# Designing a minibinder for a bacterial deaminase-reductase domain

The surface covered by the binder combines several short helices with the loops and strands beside them. It offers aliphatic and aromatic side chains interspersed with charged ones. The target is a bacterial bifunctional deaminase-reductase domain protein, and the binder is a 64-residue miniprotein with two helices joined by a loop.

Target sequence: MGKLIYTAITSLDGYVADKNENFDWAMPSEEVHAFVNDIVRNVGTSLIGRKMYEIMKVWDDIPTDGDSEAMNDYAKIWRTSRKIIYSASLSDLTIANATIERSFNPNSVKKIIAESAKDFDIGGPHLASEAIKANIVDVYHQIIVPVIIGDGNHWLPKDVKLNLELTDVRKFENGFVYLQYRKV

Starting binder: MTTEELKARLKEVSERLSRLAFQGRLKFTGEGDGDDNDEQFVSMKTELKDLAAEQKDLRARLAA

Co-folded model of the target and the binder:
């Protein structure tokens, strides 16, 4: 039975980007990049919105034989994973192993995940907010950057109270910290 | 451009492409389909497309 995982790199105060959509402060080292690849390596299907699809499809153009092993590795992961893209407006896809859904339905998503042998992940705080509000996210992965930015796009929605269990912790070089929580 | 200049530019382009494309997978934002964040989203998408095209061209020129 699959699980839904949500992964984000955030400031200490929980933002994925500042008010201006800037995220340069969150750039991972090679070590952190490789670690995120390991988190998502066994994910069979990614749930992503249109904006994330439009950015991420560039990974089909990134070679698998460049100088960065973490880049090469993720280019392979991207090409082999299945995508479900949630968009009311997108008409055509340029990537293989992808389908379009017109709306995010938490009950339908929960059923598909329960019937799967592999895990799902969900990308971007907007789509993840819908899953979190419906309490269908099973595992939360946070990588905290040692920066406070004060305002911006938070990785979690407002007005939601959920109990979680800490299941793993890791400190990286340069003060990045990984936290893993599961739904109780 | 010399071979050395081509290799240096390829490294620079590949590193910037890596940074932008990887961070996009974990953080991209905005309110679903289309909103007032479209200008910054369009700018990033354009830069990624331009970097990917340049990388492809540089790799082809170095292979020739």
């Amino acid at each position: 039975m699959g699980k839904l995982i949500y992964t984000a790199i955030t400031s200490l105060d929980g933002y994925v980007a500042d008010k201006n959509e800037n995220f340069d402060w969150a750039m991972p080292s090679e070590e952190v990049h490789a670690f995120v690849n390991d988190i998502v390596r066994n994910v069979g299907t990614s749930l992503i919105g249109r904006k994330m699809y439009e950015i991420m499809k560039v990974w089909d153009d990134i070679p698998t034989d460049g100088d960065s092993e973490a880049m090469n590795d993720y280019a392979k992961i991207w090409r082999t994973s299945r995508k479900i893209i949630y968009s009311a407006s997108l008409s055509d896809l340029t990537i293989a192993n992808a389908t379009i859904e017109r709306s995010f339905n938490p009950n339908s998503v929960k059923k598909i995940i329960a019937e799967s042998a592999k895990d799902f992940d969900i990308g971007g705080p907007h789509l993840a907010s819908e899953a979190i509000k419906a309490n269908i996210v099973d595992v939360y992965h946070q990588i905290i950057v040692p920066v406070i930015i004060g305002d911006g796009n938070h990785w979690l929605p407002k007005d939601v109270k959920l109990n979680l269990e800490l299941t793993d912790v890791r400190k990286f070089e340069n003060g990045f910290v990984y936290l893993q929580y599961r739904k109780v | 451009m010399t071979t050395e200049e081509l290799k240096a530019r390829l490294k620079e382009v590949s590193e910037r492409l890596s940074r932008l494309a990887f961070q996009g997978r974990l953080k991209f934002t905005g309110e679903g389909d289309g909103d007032d964040n479209d200008e910054q989203f369009v700018s990033m998408k354009t830069e990624l497309k331009d970097l990917a095209a340049e990388q492809k061209d540089l790799r082809a020129r170095l292979a020739a």

All structures and binding outcomes here come from computation, not measurement. Each trial makes one mutation in the binder and compares it with the baseline, the best design so far.

## Trial 1: Ser14 to Trp

Changing Ser14 to Trp in the first helix leaves predicted binding unchanged. Serine only grazes the target's Met71, whereas tryptophan lies against target residues Pro63, Gly66 and Asp67. Covering this rather polar loop apparently earns little, and the baseline keeps serine.

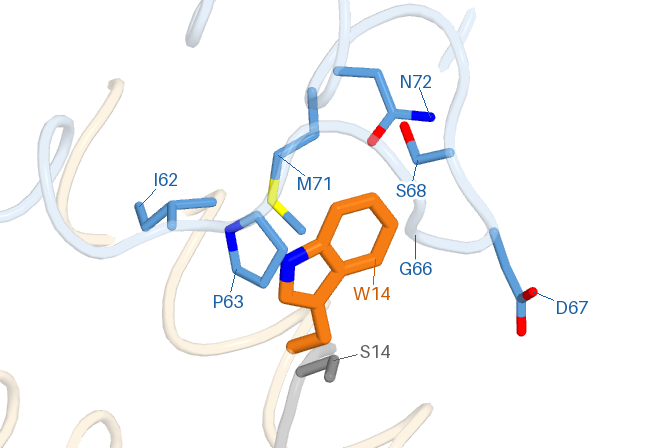
Ser14 to Trp near target Pro63, Gly66, Asp67 and Met71, with the old side chain gray, the new one orange and target residues blue. Only one of the repeated predictions is pictured each time, with dashes for its possible hydrogen bonds; only those that persist from model to model count as bonds in the text.

## Trial 2: Leu48 to Phe

With Leu48 mutated to Phe in the second helix, predicted affinity falls. Leucine rests on the target's Ile55 and Val58, a natural aliphatic match. The mutant cannot be placed reliably, so its contacts are unknown, but a rigid ring may fit this spot poorly. Leucine stays.

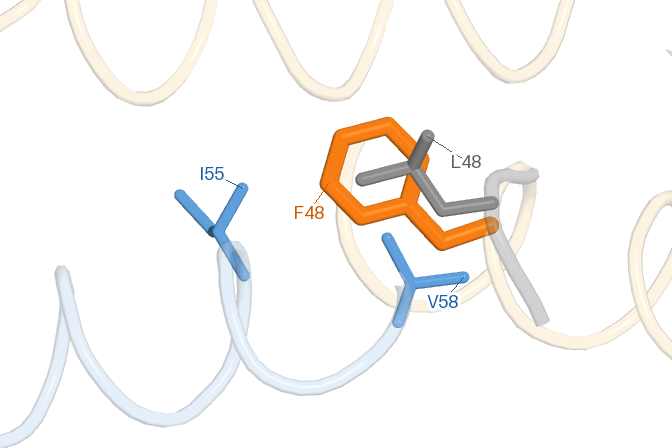
Leu48 to Phe beside target Ile55 and Val58.

## Trial 3: Gln40 to Gly

Replacing Gln40 with Gly in the second helix gives about the same ranking. Glutamine lies against the target's Asn20 and Glu21, while glycine just brushes Glu21. Binder Lys45 also stops packing against target Glu54. These polar contacts seem dispensable, though without a gain the mutation is not kept.

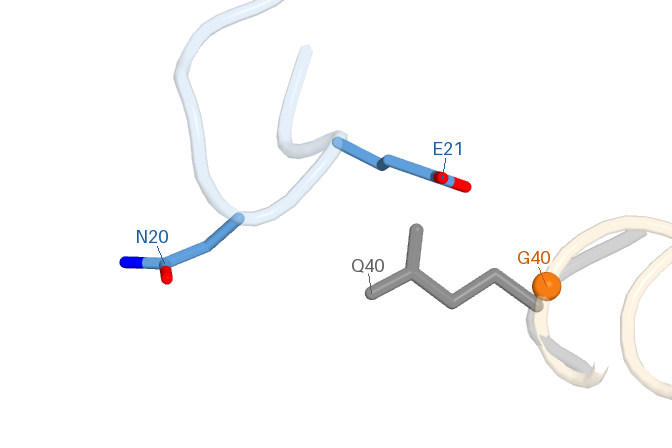
Gln40 to Gly near target Asn20 and Glu21.

## Trial 4: Asn37 to Tyr

Predicted binding is unchanged when loop residue Asn37 becomes Tyr. Asparagine hardly reaches the target's Lys51. Tyrosine hydrogen-bonds to target Arg50 and Glu54 and leans on Lys51 and Glu54, but binder Asp38 loses its salt bridge to Lys51. Gains and losses may cancel, and the baseline stands.

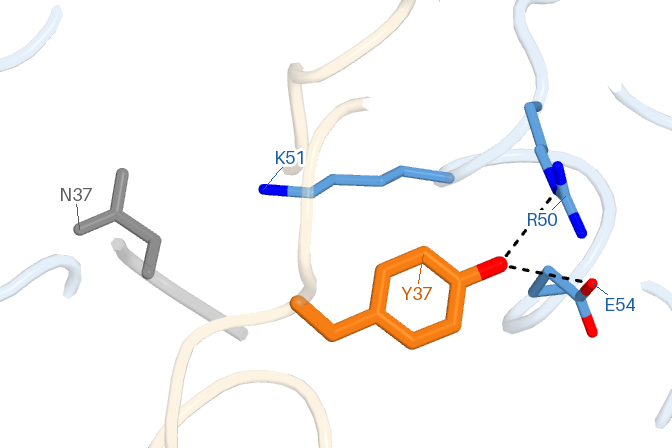
Asn37 to Tyr near target Arg50, Lys51 and Glu54, with the old binder superposed on the new pose.

## Trial 5: Arg25 to Thr

Arg25 to Thr, in the first helix, ranks level with the baseline. Arginine contacts the target's Met56. Threonine keeps that contact, meets target Tyr74 and hydrogen-bonds to Trp59, while the backbone of binder Gly34 bonds to target Arg50. The added contacts bring no evident benefit, so arginine remains.

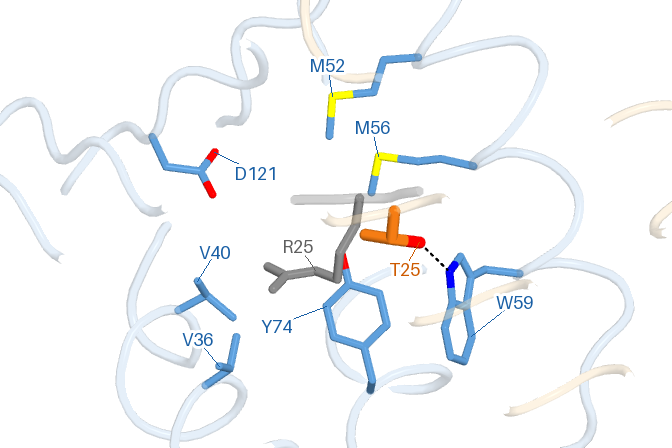
Arg25 to Thr among target Met56, Trp59 and Tyr74.

## Trial 6: Arg25 to Met

Mutating Arg25 to Met also leaves predicted affinity about the same. Methionine sits against the target's Met56 as arginine does, suggesting that this contact needs no charge. Binder Gln23 gains a hydrogen bond to target Asp24, and binder Phe22 loses touch with target Val36. The baseline is retained.

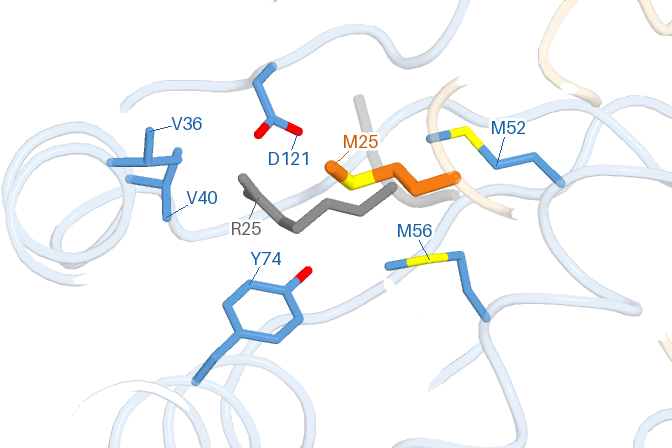
Arg25 to Met near target Val36, Met56 and Tyr74.

## Trial 7: Arg59 to Ile

For Arg59 to Ile, late in the second helix, predicted binding is unchanged. Both residues contact the target's Pro63, but isoleucine cannot form arginine's salt bridge to Asp65. That bridge may be worth little, or new contacts elsewhere, such as binder Leu17 with target Met71, may compensate. Arginine stays.

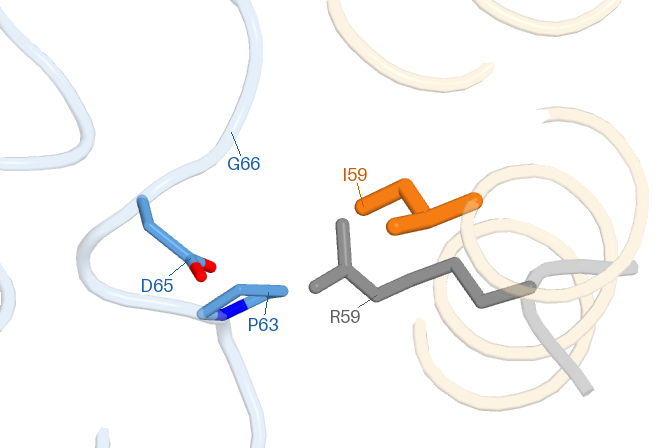
Arg59 to Ile beside target Pro63 and Asp65.

## Trial 8: Phe41 to Ala

Phe41 to Ala, in the second helix, ranks worse. The ring lies across the target's Lys51, Glu54 and Ile55, a reminder that charged side chains also have carbon segments to pack against. The mutant yields no dependable pose. A methyl group probably cannot cover this patch, and phenylalanine is retained.

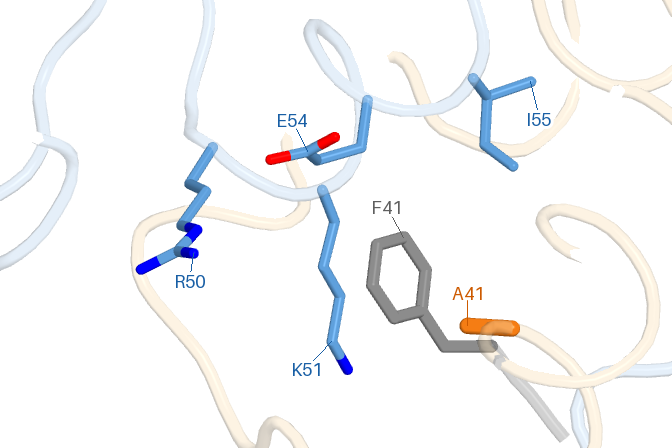
Phe41 to Ala near target Lys51, Glu54 and Ile55.

## Trial 9: Leu26 to Phe

When Leu26 in the first helix becomes Phe, predicted affinity rises. Leucine contacts the target's Ile9, while phenylalanine extends along that strand to Thr7 and Ala8 as well. The larger hydrophobic group likely fills the space more fully, even though binder Lys45 no longer packs against target Glu54. This design becomes the baseline.

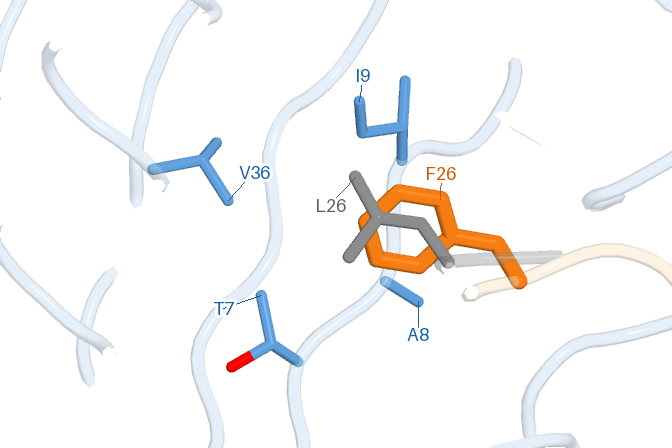
Leu26 to Phe beside target Thr7, Ala8 and Ile9.

## Trial 10: Phe22 to Arg

Predicted binding is improved by Phe22 to Arg in the first helix. Phenylalanine touches the target's Ile9, Pro28, His33 and Val36. Arginine keeps Pro28 and His33 and reaches Met27 and Met71, without forming a salt bridge.

Binder Phe26 now meets target Pro28 and binder Arg25 meets target Trp59, although binder Ser18 and Arg19 lose contacts. Perhaps the flexible chain lets its neighbours settle more closely. Arg22 joins Phe26 in the baseline.

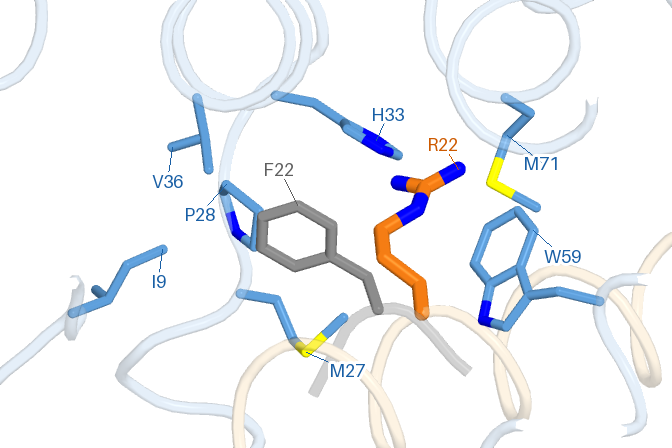
Phe22 to Arg among target Ile9, Met27, Pro28, His33, Val36 and Met71.

## Trial 11: Leu17 to Thr

Leu17 to Thr, in the first helix, lowers predicted affinity. Leucine nestles against the target's Val58 and Ile62, which the shorter, more polar threonine scarcely reaches. Lost hydrophobic packing is the likely cause, and new hydrogen bonds from binder Glu31 and Gln40 do not make up for it. Leucine stays.

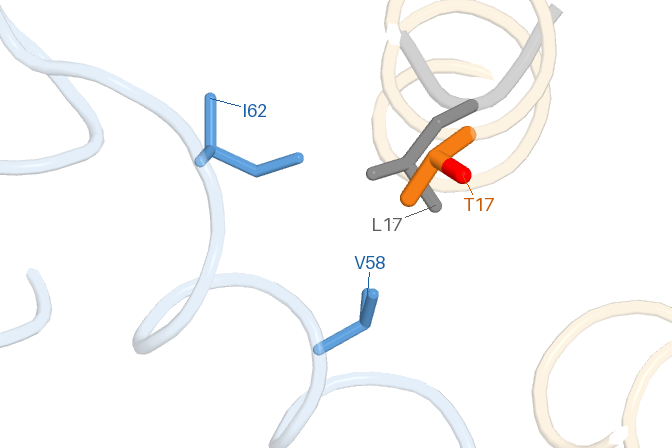
Leu17 to Thr beside target Val58 and Ile62.

## Trial 12: Gln23 to Phe

The design ranks worse with Gln23 mutated to Phe in the first helix. Old and new side chains both contact the target's Phe23 and Met27, so the local contacts do not explain the drop. Elsewhere some contacts form and others break, including that of binder Phe28 with target Met52. Glutamine is kept.

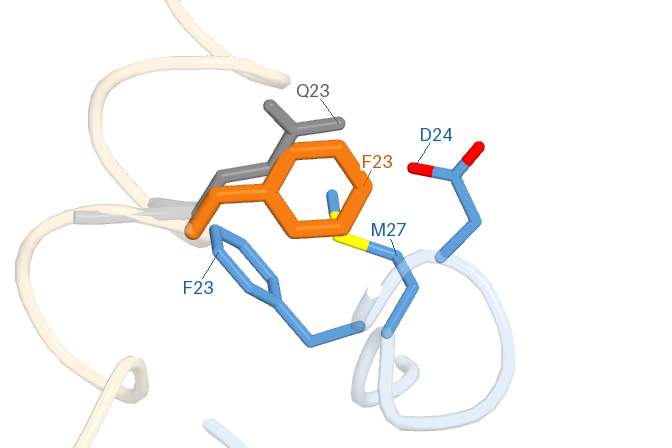
Binder Gln23 to Phe near target Phe23, Asp24 and Met27.

## Trial 13: Arg25 to Phe

With Arg25 changed to Phe, predicted affinity is far lower. In the current baseline, arginine hydrogen-bonds to the target's His33 and Asn37 and lies along Met56, Trp59 and Tyr74. Phenylalanine keeps the packing and extends it to His33 and Val36, but cannot make those bonds. Binder Phe28 also comes away from target Lys51 and Ile55.

Threonine and methionine were tolerated on an earlier baseline, where arginine lacked these bonds. The penalty may therefore reflect the ring's rigid bulk as well as the lost bonding. Arginine remains.

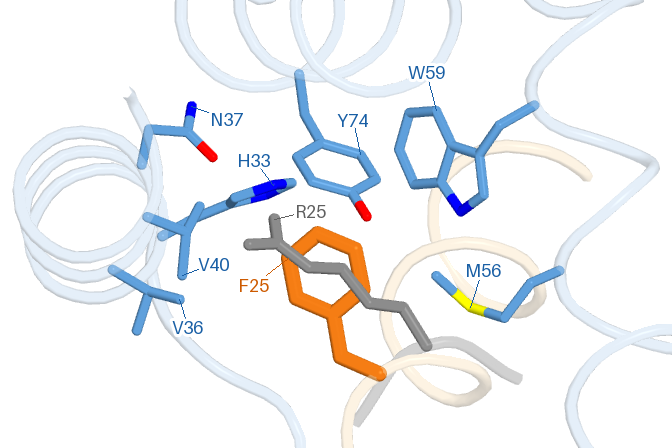
Arg25 to Phe among target His33, Val36, Asn37, Met56, Trp59 and Tyr74.

## Trial 14: Phe26 to His

Phe26 to His reduces predicted binding. Phenylalanine now spans the target's Ile9, Pro28, His33 and Val36, while histidine retains only Ile9. Together with the leucine comparison, this suggests that the site favors a side chain both large and nonpolar. The baseline keeps phenylalanine.

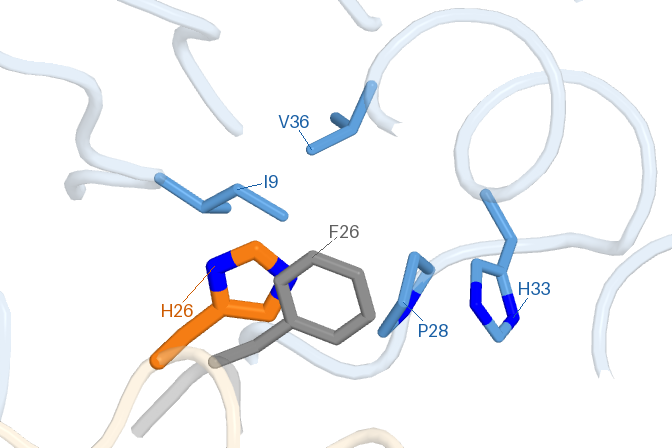
Phe26 to His among target Ile9, Pro28, His33 and Val36.

## Trial 15: Lys27 to Asn

Predicted affinity is higher after Lys27 to Asn, at the end of the first helix. Lysine lies against the target's Phe23, Ala26 and Met27. Asparagine keeps Phe23 and hydrogen-bonds to the backbone of Val16, so a short neutral amide may suit the site better than a long charged chain. Salt bridges from binder Arg19 to target Asp24 and binder Arg59 to target Asp65 also appear and may contribute. The mutation is carried forward.

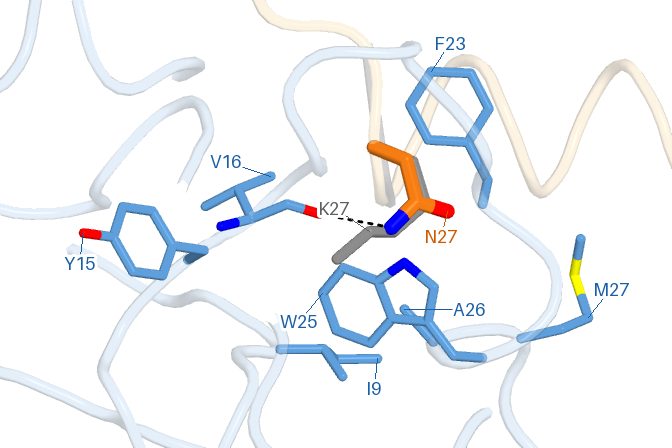
Lys27 to Asn near target Val16, Phe23, Ala26 and Met27.

## The final design

The best design combines Leu26 to Phe, Phe22 to Arg and Lys27 to Asn. It ranks far better than the start, and its interface is predicted with confidence.

Final binder: MTTEELKARLKEVSERLSRLARQGRFNFTGEGDGDDNDEQFVSMKTELKDLAAEQKDLRARLAA

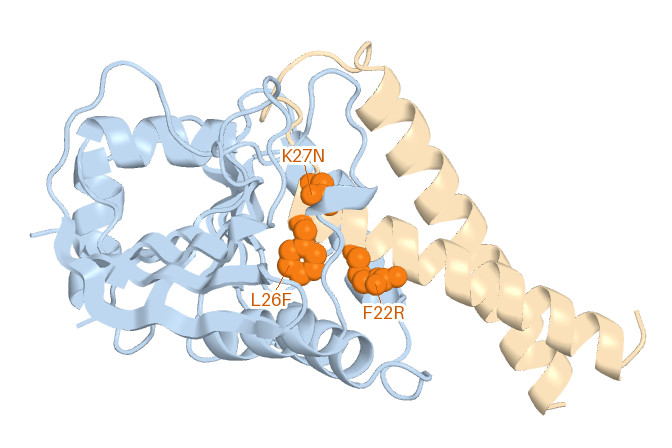
The final complex, with the target pale blue, the binder pale orange and side chains that differ from the start as orange spheres.

## What this target wants

The predictions favor hydrophobic anchors of well-matched size. These are binder Phe26 against target Ile9, Pro28 and Val36, binder Phe41 across target Lys51, Glu54 and Ile55, and leucines at binder positions 17 and 48 on the target's Ile55, Val58 and Ile62 patch.

Around them, the predictions favor a long, flexible arginine at binder position 22, an arginine able to bond with target His33 and Asn37 at position 25, and an asparagine reaching the target's Val16 backbone at position 27. In the final model, binder Asp33 and Asp36 also pair with target Arg50, though no trial tests them. The substitutions at binder positions 14, 37, 40 and 59 make little difference.

The changes to avoid, according to these predictions, are shrinking the anchors at binder positions 17, 26 or 41, making 17 or 26 polar, and placing phenylalanine at 23, 25 or 48.